# Shaping a Minibinder for an Actinomycete Secreted Protein

One arginine stood out at this site, a lone positive charge on a set of strands rich in hydrophobic and small polar side chains, with prolines scattered through the nearby loops. It belonged to our target, a secreted protein from Actinomycetes.

Here is the target: MQPASPPPPPQPEGRPPMTETTPPVSPVAPAAAEATGAQVRVFSPNAGLIDGVPVTAPPYGDIQDIVISILQQRAQQLGAPTPAVITDDRYGGEIRLLVHPDGSTEQVG

And here is the starting binder, 71 residues long: SEEAARERRIRAWLDSALPELEDLQKKIGGEITKEAIKAAKEAIEKGDYSYYNLYRILLLYIDVQEIAAAQ

The two are predicted to dock like this:
């Protein structure tokens, strides 16, 4: 992601299944941060992307719960916690989480 | 490859969303629903799974779902 000019608020997006990985750095863009974690971008309470793949939540759901569930499943499959960088593209904030196989999360950094 | 697997998952989401949108078009109609269907079909046809294109499709999709839920 690259902002030569700041993207007009690319407004956010979502979905369930996933895969991922990348190293950090580079004009990485921080992109992505990459490294080995998931890159999550949230666009609304009901829509986002995990590693570029759509994720949605139903009207009474919350996209955060869906994202955490997906990352938990990934952690269970790997037998290790899954790091994630979650951005909300509407307001620009970013949170770094570690999602454990038991579903617990901790904010990192 | 990882990139191919990611694209397959994106396409699977589009393939699931499109019939849902077409069913909603029959029930609620509307220009937003038509636009969501058109955007999803074009993404599949062109293979355009870029961030901006998926972002636009998802916002249209969520708008349709909110309209349908309000009916």
């Amino acid at each position: 992601m690259q902002p030569a000019s700041p993207p007009p608020p690319p407004q956010p997006e979502g979905r369930p299944p996933m895969t991922e990985t990348t190293p950090p750095v580079s004009p990485v863009a921080p992109a992505a941060a990459e490294a080995t974690g998931a890159q999550v971008r949230v666009f609304s309470p009901n829509a986002g992307l995990i590693d570029g793949v759509p994720v949605t939540a139903p009207p009474y759901g919350d996209i955060q719960d869906i994202v955490i569930s997906i990352l938990q499943q990934r952690a269970q499959q790997l037998g290790a916690p899954t790091p994630a960088v979650i951005t909300d593209d509407r307001y620009g904030g970013e949170i770094r989480l570690l999602v454990h196989p038991d579903g617990s999360t901790e904010q990192v950094g | 490859s990882e990139e191919a697997a990611r694209e397959r998952r994106i396409r699977a989401w589009l393939d699931s969303a499109l019939p849902e949108l077409e069913d909603l078009q029959k029930k609620i109609g509307g220009e937003i629903t038509k636009e969501a269907i058109k955007a999803a079909k074009e993404a599949i046809e062109k293979g355009d799974y870029s961030y901006y294109n998926l972002y636009r499709i998802l916002l249209l999709y969520i708008d349709v779902q909110e309209i349908a839920a309000a009916q």

The binder met the target through helices 1 and 3. Each round was built on the baseline, the best design so far, and compared with it. All structures and outcomes came from computation, and none was checked by experiment. Residues are the binder's unless marked as the target's.

## Round 1

We began with R9->V and Y51->V. On helix 1, R9 had rested on target V53; on helix 3, Y51 had covered target R41, F43 and L49 and hydrogen-bonded to target D89. Predicted affinity fell sharply. No reliable binding arrangement emerged. Valine probably lacked the reach of the old side chains, though either mutation could have been responsible.

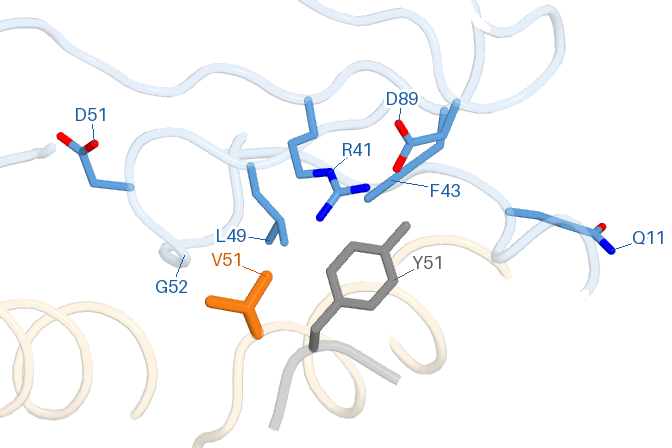
Y51->V on the earlier pose, with the old side chain gray, the new one orange, and target residues including R41, F43 and L49 blue. Here and below, any dashes link polar atoms that lie close in one sampled model; the description keeps to bonds found in a majority of the models.

## Round 2

Next came Y51->K and L58->K, replacing that same tyrosine and a helix 3 leucine that lay against target F43 and P54. The pair was computed to be strongly unfavorable, and the binder could not be placed with confidence. Plausibly, one lysine was repelled by target R41, or the other brought charge into a hydrophobic patch.

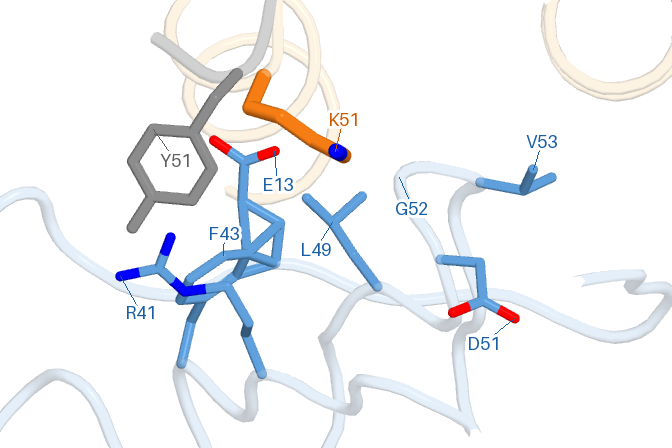
Y51->K on the earlier pose, near target R41, F43 and L49.

## Round 3

R6->G removed a helix 1 side chain that had touched target D51 and hydrogen-bonded to its backbone. This variant was far inferior by the score and had no dependable pose. Glycine presumably gave up that bond, and may also have loosened the helix.

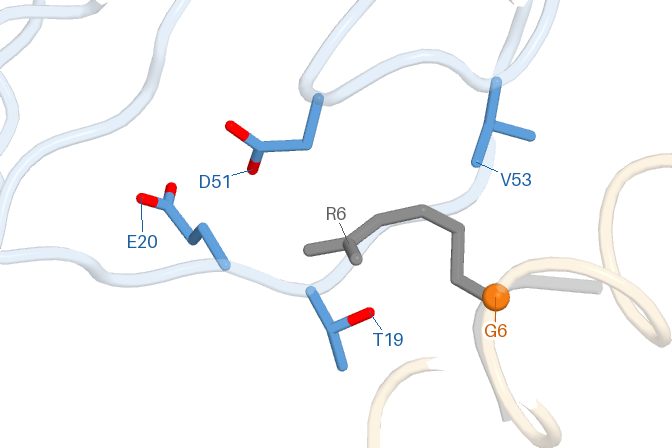
R6->G on the earlier pose, beside target D51 and V53.

## Round 4

R6->M changed the same contact with target D51, while L54->I altered a helix 3 residue seated on target L49 and P54. Predicted affinity dropped steeply, leaving no trustworthy complex. Methionine cannot donate arginine's hydrogen bond, and isoleucine branches closer to the backbone than leucine; either difference might have mattered.

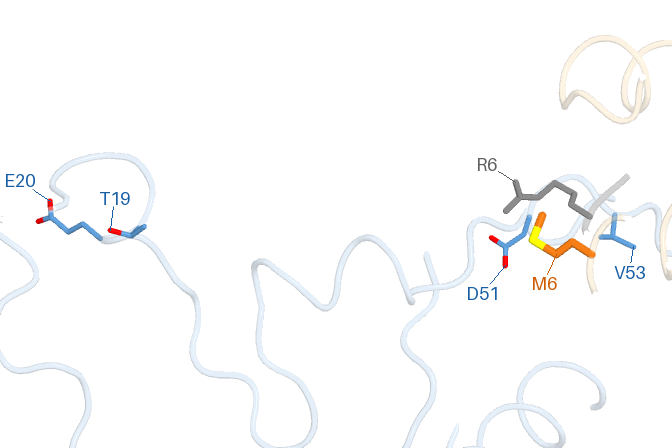
R6->M with target D51 and V53.

## Round 5

Here I10->P accompanied Y52->Q. I10, on helix 1, had touched target G52, V53 and P54, whereas Y52, on helix 3, had no consistent partner. The combination was computed to be very unfavorable, and its placement was uncertain. Proline, which disrupts helices, was the likelier culprit, but it was not tested alone.

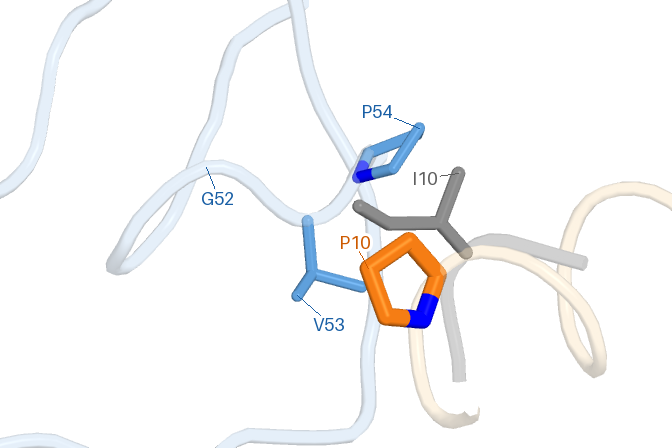
I10->P on the earlier pose, facing target G52, V53 and P54.

## Round 6

Y55->G took away a helix 3 ring that had leaned on target F43. Predicted affinity fell. The binder shifted, and the glycine only grazed target F43, suggesting that nothing in this baseline made up for the lost packing.

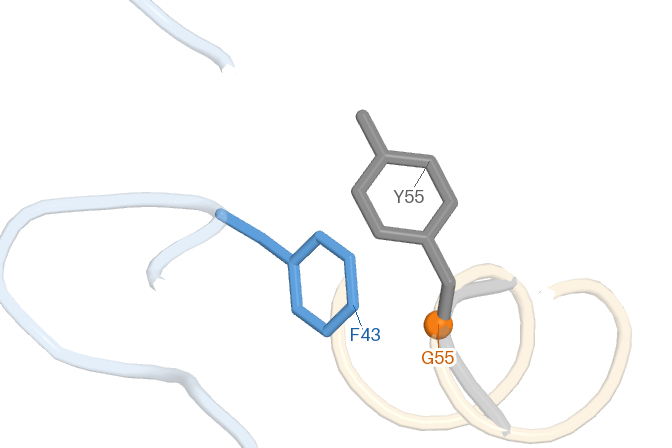
Y55->G beside target F43, with the old binder laid onto the new pose.

## Round 7

With L54->H, we returned to the leucine over target L49 and P54. By the score, the result was much inferior, and no convincing pose remained. A polar, rigid ring probably fitted poorly against those nonpolar side chains.

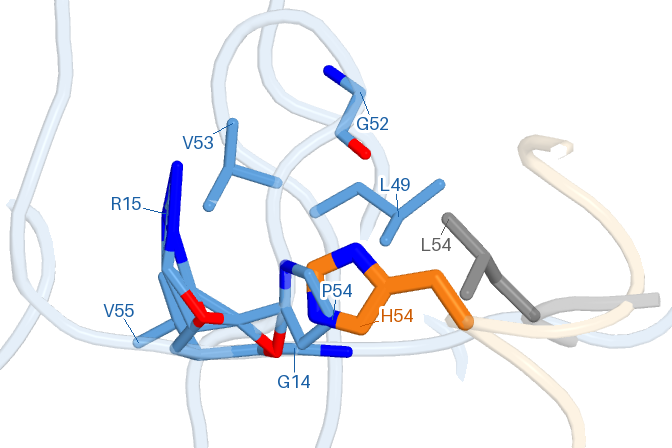
L54->H on the earlier pose, near target L49 and P54.

## Round 8

Y51->R replaced the tyrosine beside target R41, and L59->I changed a helix 3 residue with no stable contact. Predicted affinity plunged, and the complex could not be modelled reliably. As with lysine, positive charge near target R41 was a reasonable suspect, although the second mutation could have contributed.

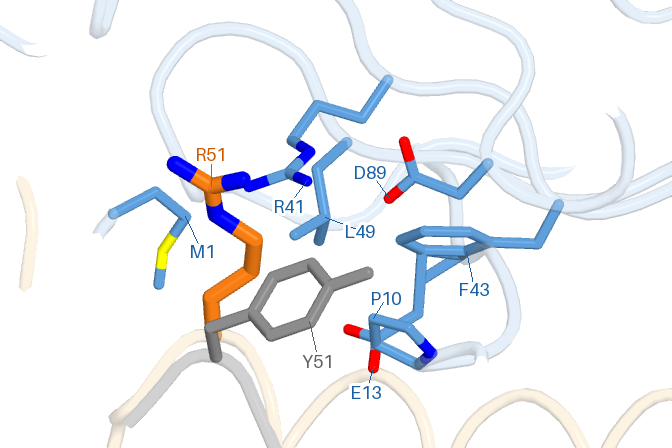
Y51->R on the earlier pose, among target R41, F43, L49 and D89.

## Round 9

Now W13->F joined Y51->E. W13, on helix 1, had rested on target P54, and Y51 on target R41, F43 and L49. Predicted affinity was essentially unchanged, so the starting design remained the baseline. F13 touched target P54 and T56. E51 formed a salt bridge with target R41 but lost the contacts with target F43 and D89, so gains and losses may have cancelled.

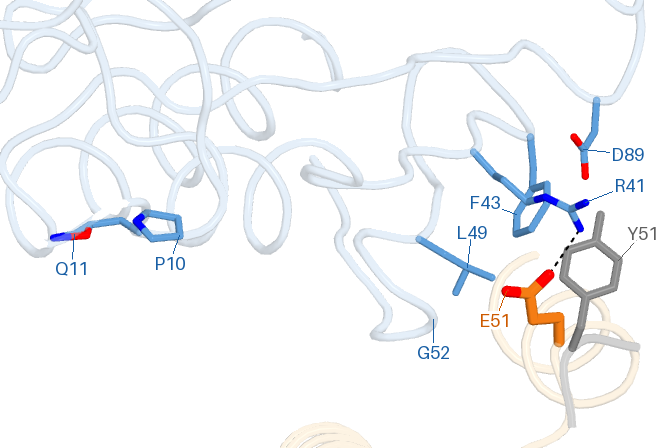
Y51->E with target R41, F43, L49 and D89.

## Round 10

Y51->E appeared again, opposite target R41, this time with I62->T, at a helix 3 position touching target N46 and T56. Predicted affinity rose sharply, and both mutations entered the baseline. In a shifted pose, E51 made a salt bridge to target R41 and lay against target L49, while T62 kept the isoleucine's partners. Charge pairing probably helped, and threonine may have suited its polar neighbours, but neither mutation was isolated.

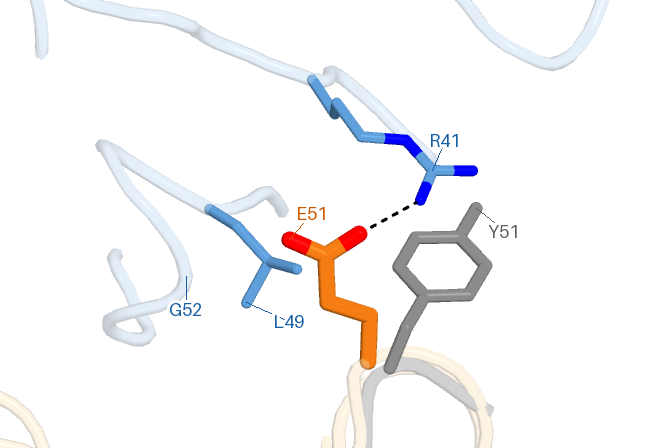
Y51->E near target R41, L49 and G52, with the old binder laid onto the new pose.

## Round 11

E2->Y and R9->I both lay on helix 1, where E2 had no lasting contact and R9 met target V53. Together they were computed to be highly unfavorable. Y2 found no steady partner and I9 still reached target V53, but the binder moved and I10 lost its own contact with that valine. The displacement may have caused the loss.

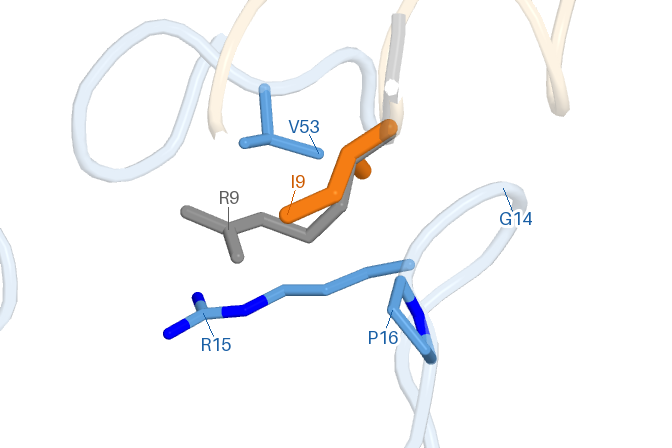
R9->I near target P16 and V53, with the old binder laid onto the new pose.

## Round 12

I10->V trimmed one carbon from a side chain then touching target V53 and P54. The variant was superior by the score and became the baseline. V10 retained only target V53, but R6 gained packing and a backbone hydrogen bond at target G52, which E51 also reached. The smaller residue apparently let its neighbours settle closer.

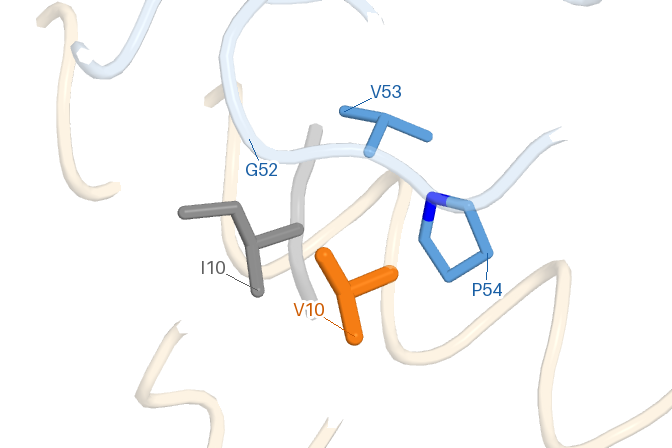
I10->V with target G52, V53 and P54.

## Round 13

E20->D shortened a helix 1 residue that had just brushed target P3. Predicted affinity held about level, and the baseline stayed. The pose moved and D20 had no regular partner, suggesting that this peripheral contact contributed little.

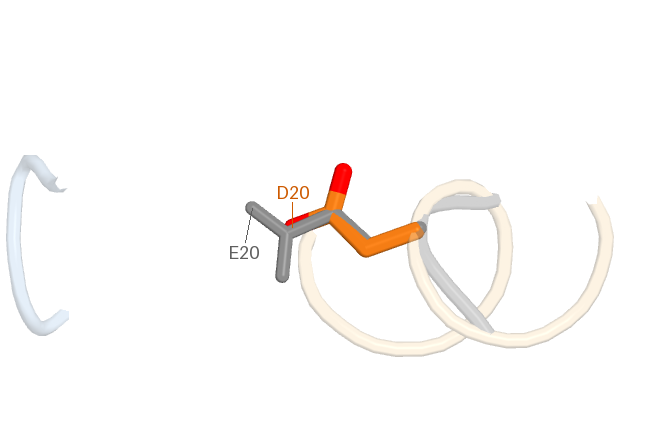
E20->D with the old binder laid onto the new pose and no target residue close enough to draw.

## Round 14

Then came R9->A and A17->P on helix 1. R9 had lain against target V53, while A17 made no persistent contact. This design was far inferior by the score, with no credible docking. A proline kink, the loss of arginine's reach, or both could have explained it.

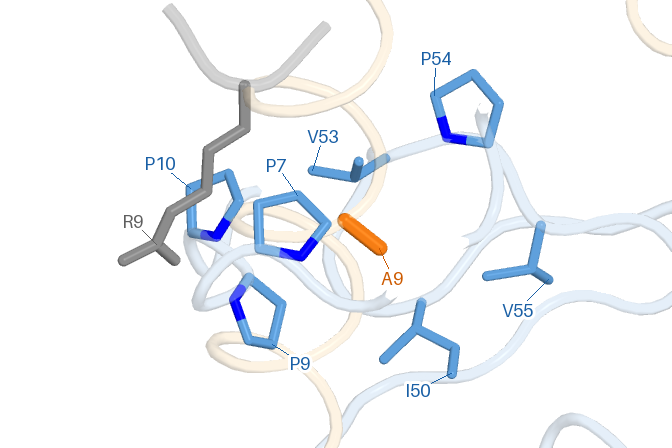
R9->A on the earlier pose, near target P10, V53 and P54.

## Round 15

L58->S and L59->M changed adjacent leucines, the first pressed against target F43 and P54, the second skimming target S44. A large fall in predicted affinity followed, and the binder's position became uncertain. As in round 2, a polar residue at 58 probably spoiled the hydrophobic contact, though neither round changed it alone.

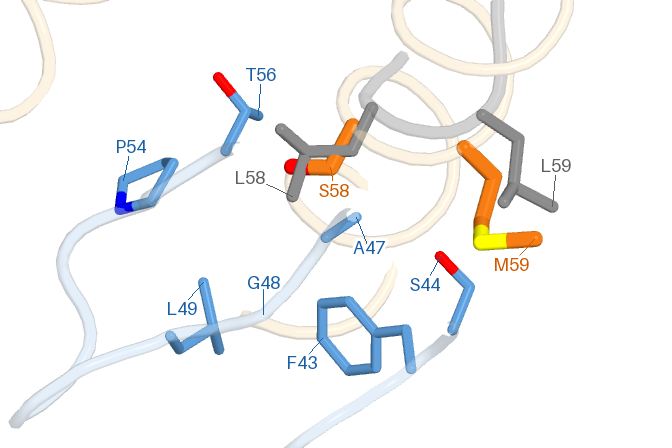
L58->S and L59->M with target F43, S44, L49 and P54.

## Round 16

Y52->D and Y55->G replaced two tyrosines: Y52 still lacked a steady partner, and Y55 lay on target F43. The pair was computed to be favorable and was carried forward. D52 added a salt bridge to target R41. G55 scarcely reached target F43, but L59 now covered that ring, and L58 gained target L49. Why had the same glycine hurt in round 6? Perhaps the added salt bridge and repacked leucines compensated here, although the baseline had also changed.

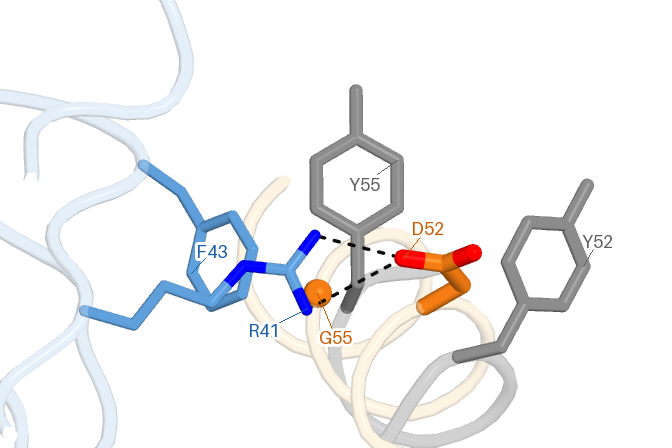
Y55->G and Y52->D with target R41 and F43.

## Round 17

R9->W and E20->I replaced residues resting on target V53 and P3, respectively. By the score, the variant was comparable to the baseline, which was kept. In a shifted pose, W9 touched target P10, P16 and V53, and I20 met target P6. The contacts alone did not explain why this extra packing brought no gain.

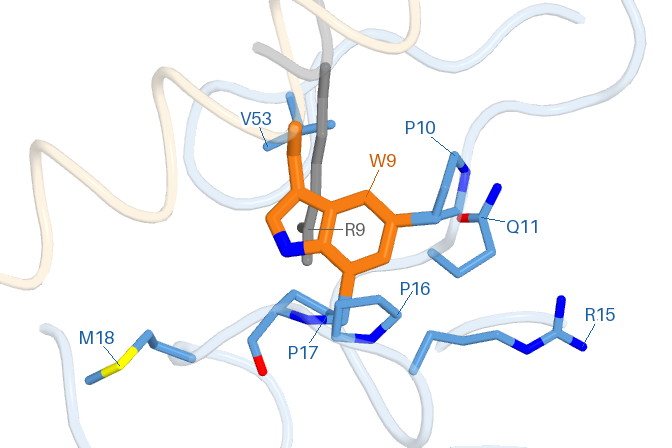
R9->W near target P10, P16 and V53.

## What the predictions favored

The best design came from round 16 and carried I10->V, Y51->E, Y52->D, Y55->G and I62->T. It was far superior to the start by the score, with a confidently predicted interface.

Here is its sequence: SEEAARERRVRAWLDSALPELEDLQKKIGGEITKEAIKAAKEAIEKGDYSEDNLGRILLLYTDVQEIAAAQ

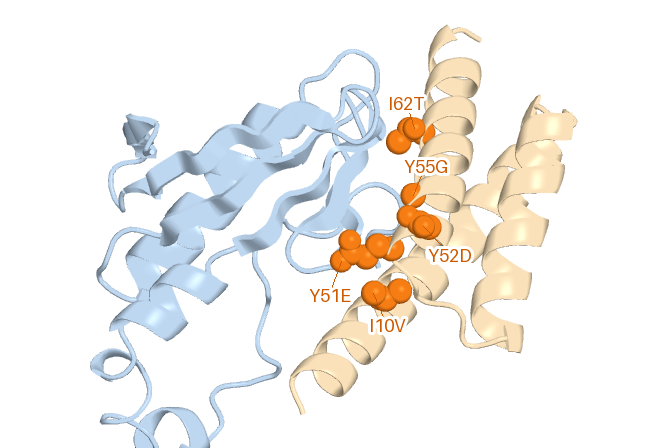
The whole final complex, with the target pale blue, the binder pale orange and the side chains that differ from the start as orange spheres.

So what did this target want? At the centre, the predictions favored leucines at binder positions 54, 58 and 59, covering target F43, L49 and P54. Beside them, they favored acidic residues at 51 and 52, both paired with target R41, although each arrived with another mutation. Farther along helix 3, Y61 met target T56, and a small, polar threonine at 62 sat against target N46 and T56.

On helix 1, the favored arrangement had arginine at 6 bonding to the target backbone, a compact valine at 10 against target V53, and an aromatic ring at 13 over target P54. A long side chain seemed to suit position 9, while position 20 appeared tolerant.

The predictions argued against glycine at 6 and histidine at 54, and accepted glycine at 55 only in the later baseline alongside D52. With less certainty, because these came in pairs, they also advised against positive charge at 51, polar residues at 58, short side chains at 9, and proline at 10 or 17.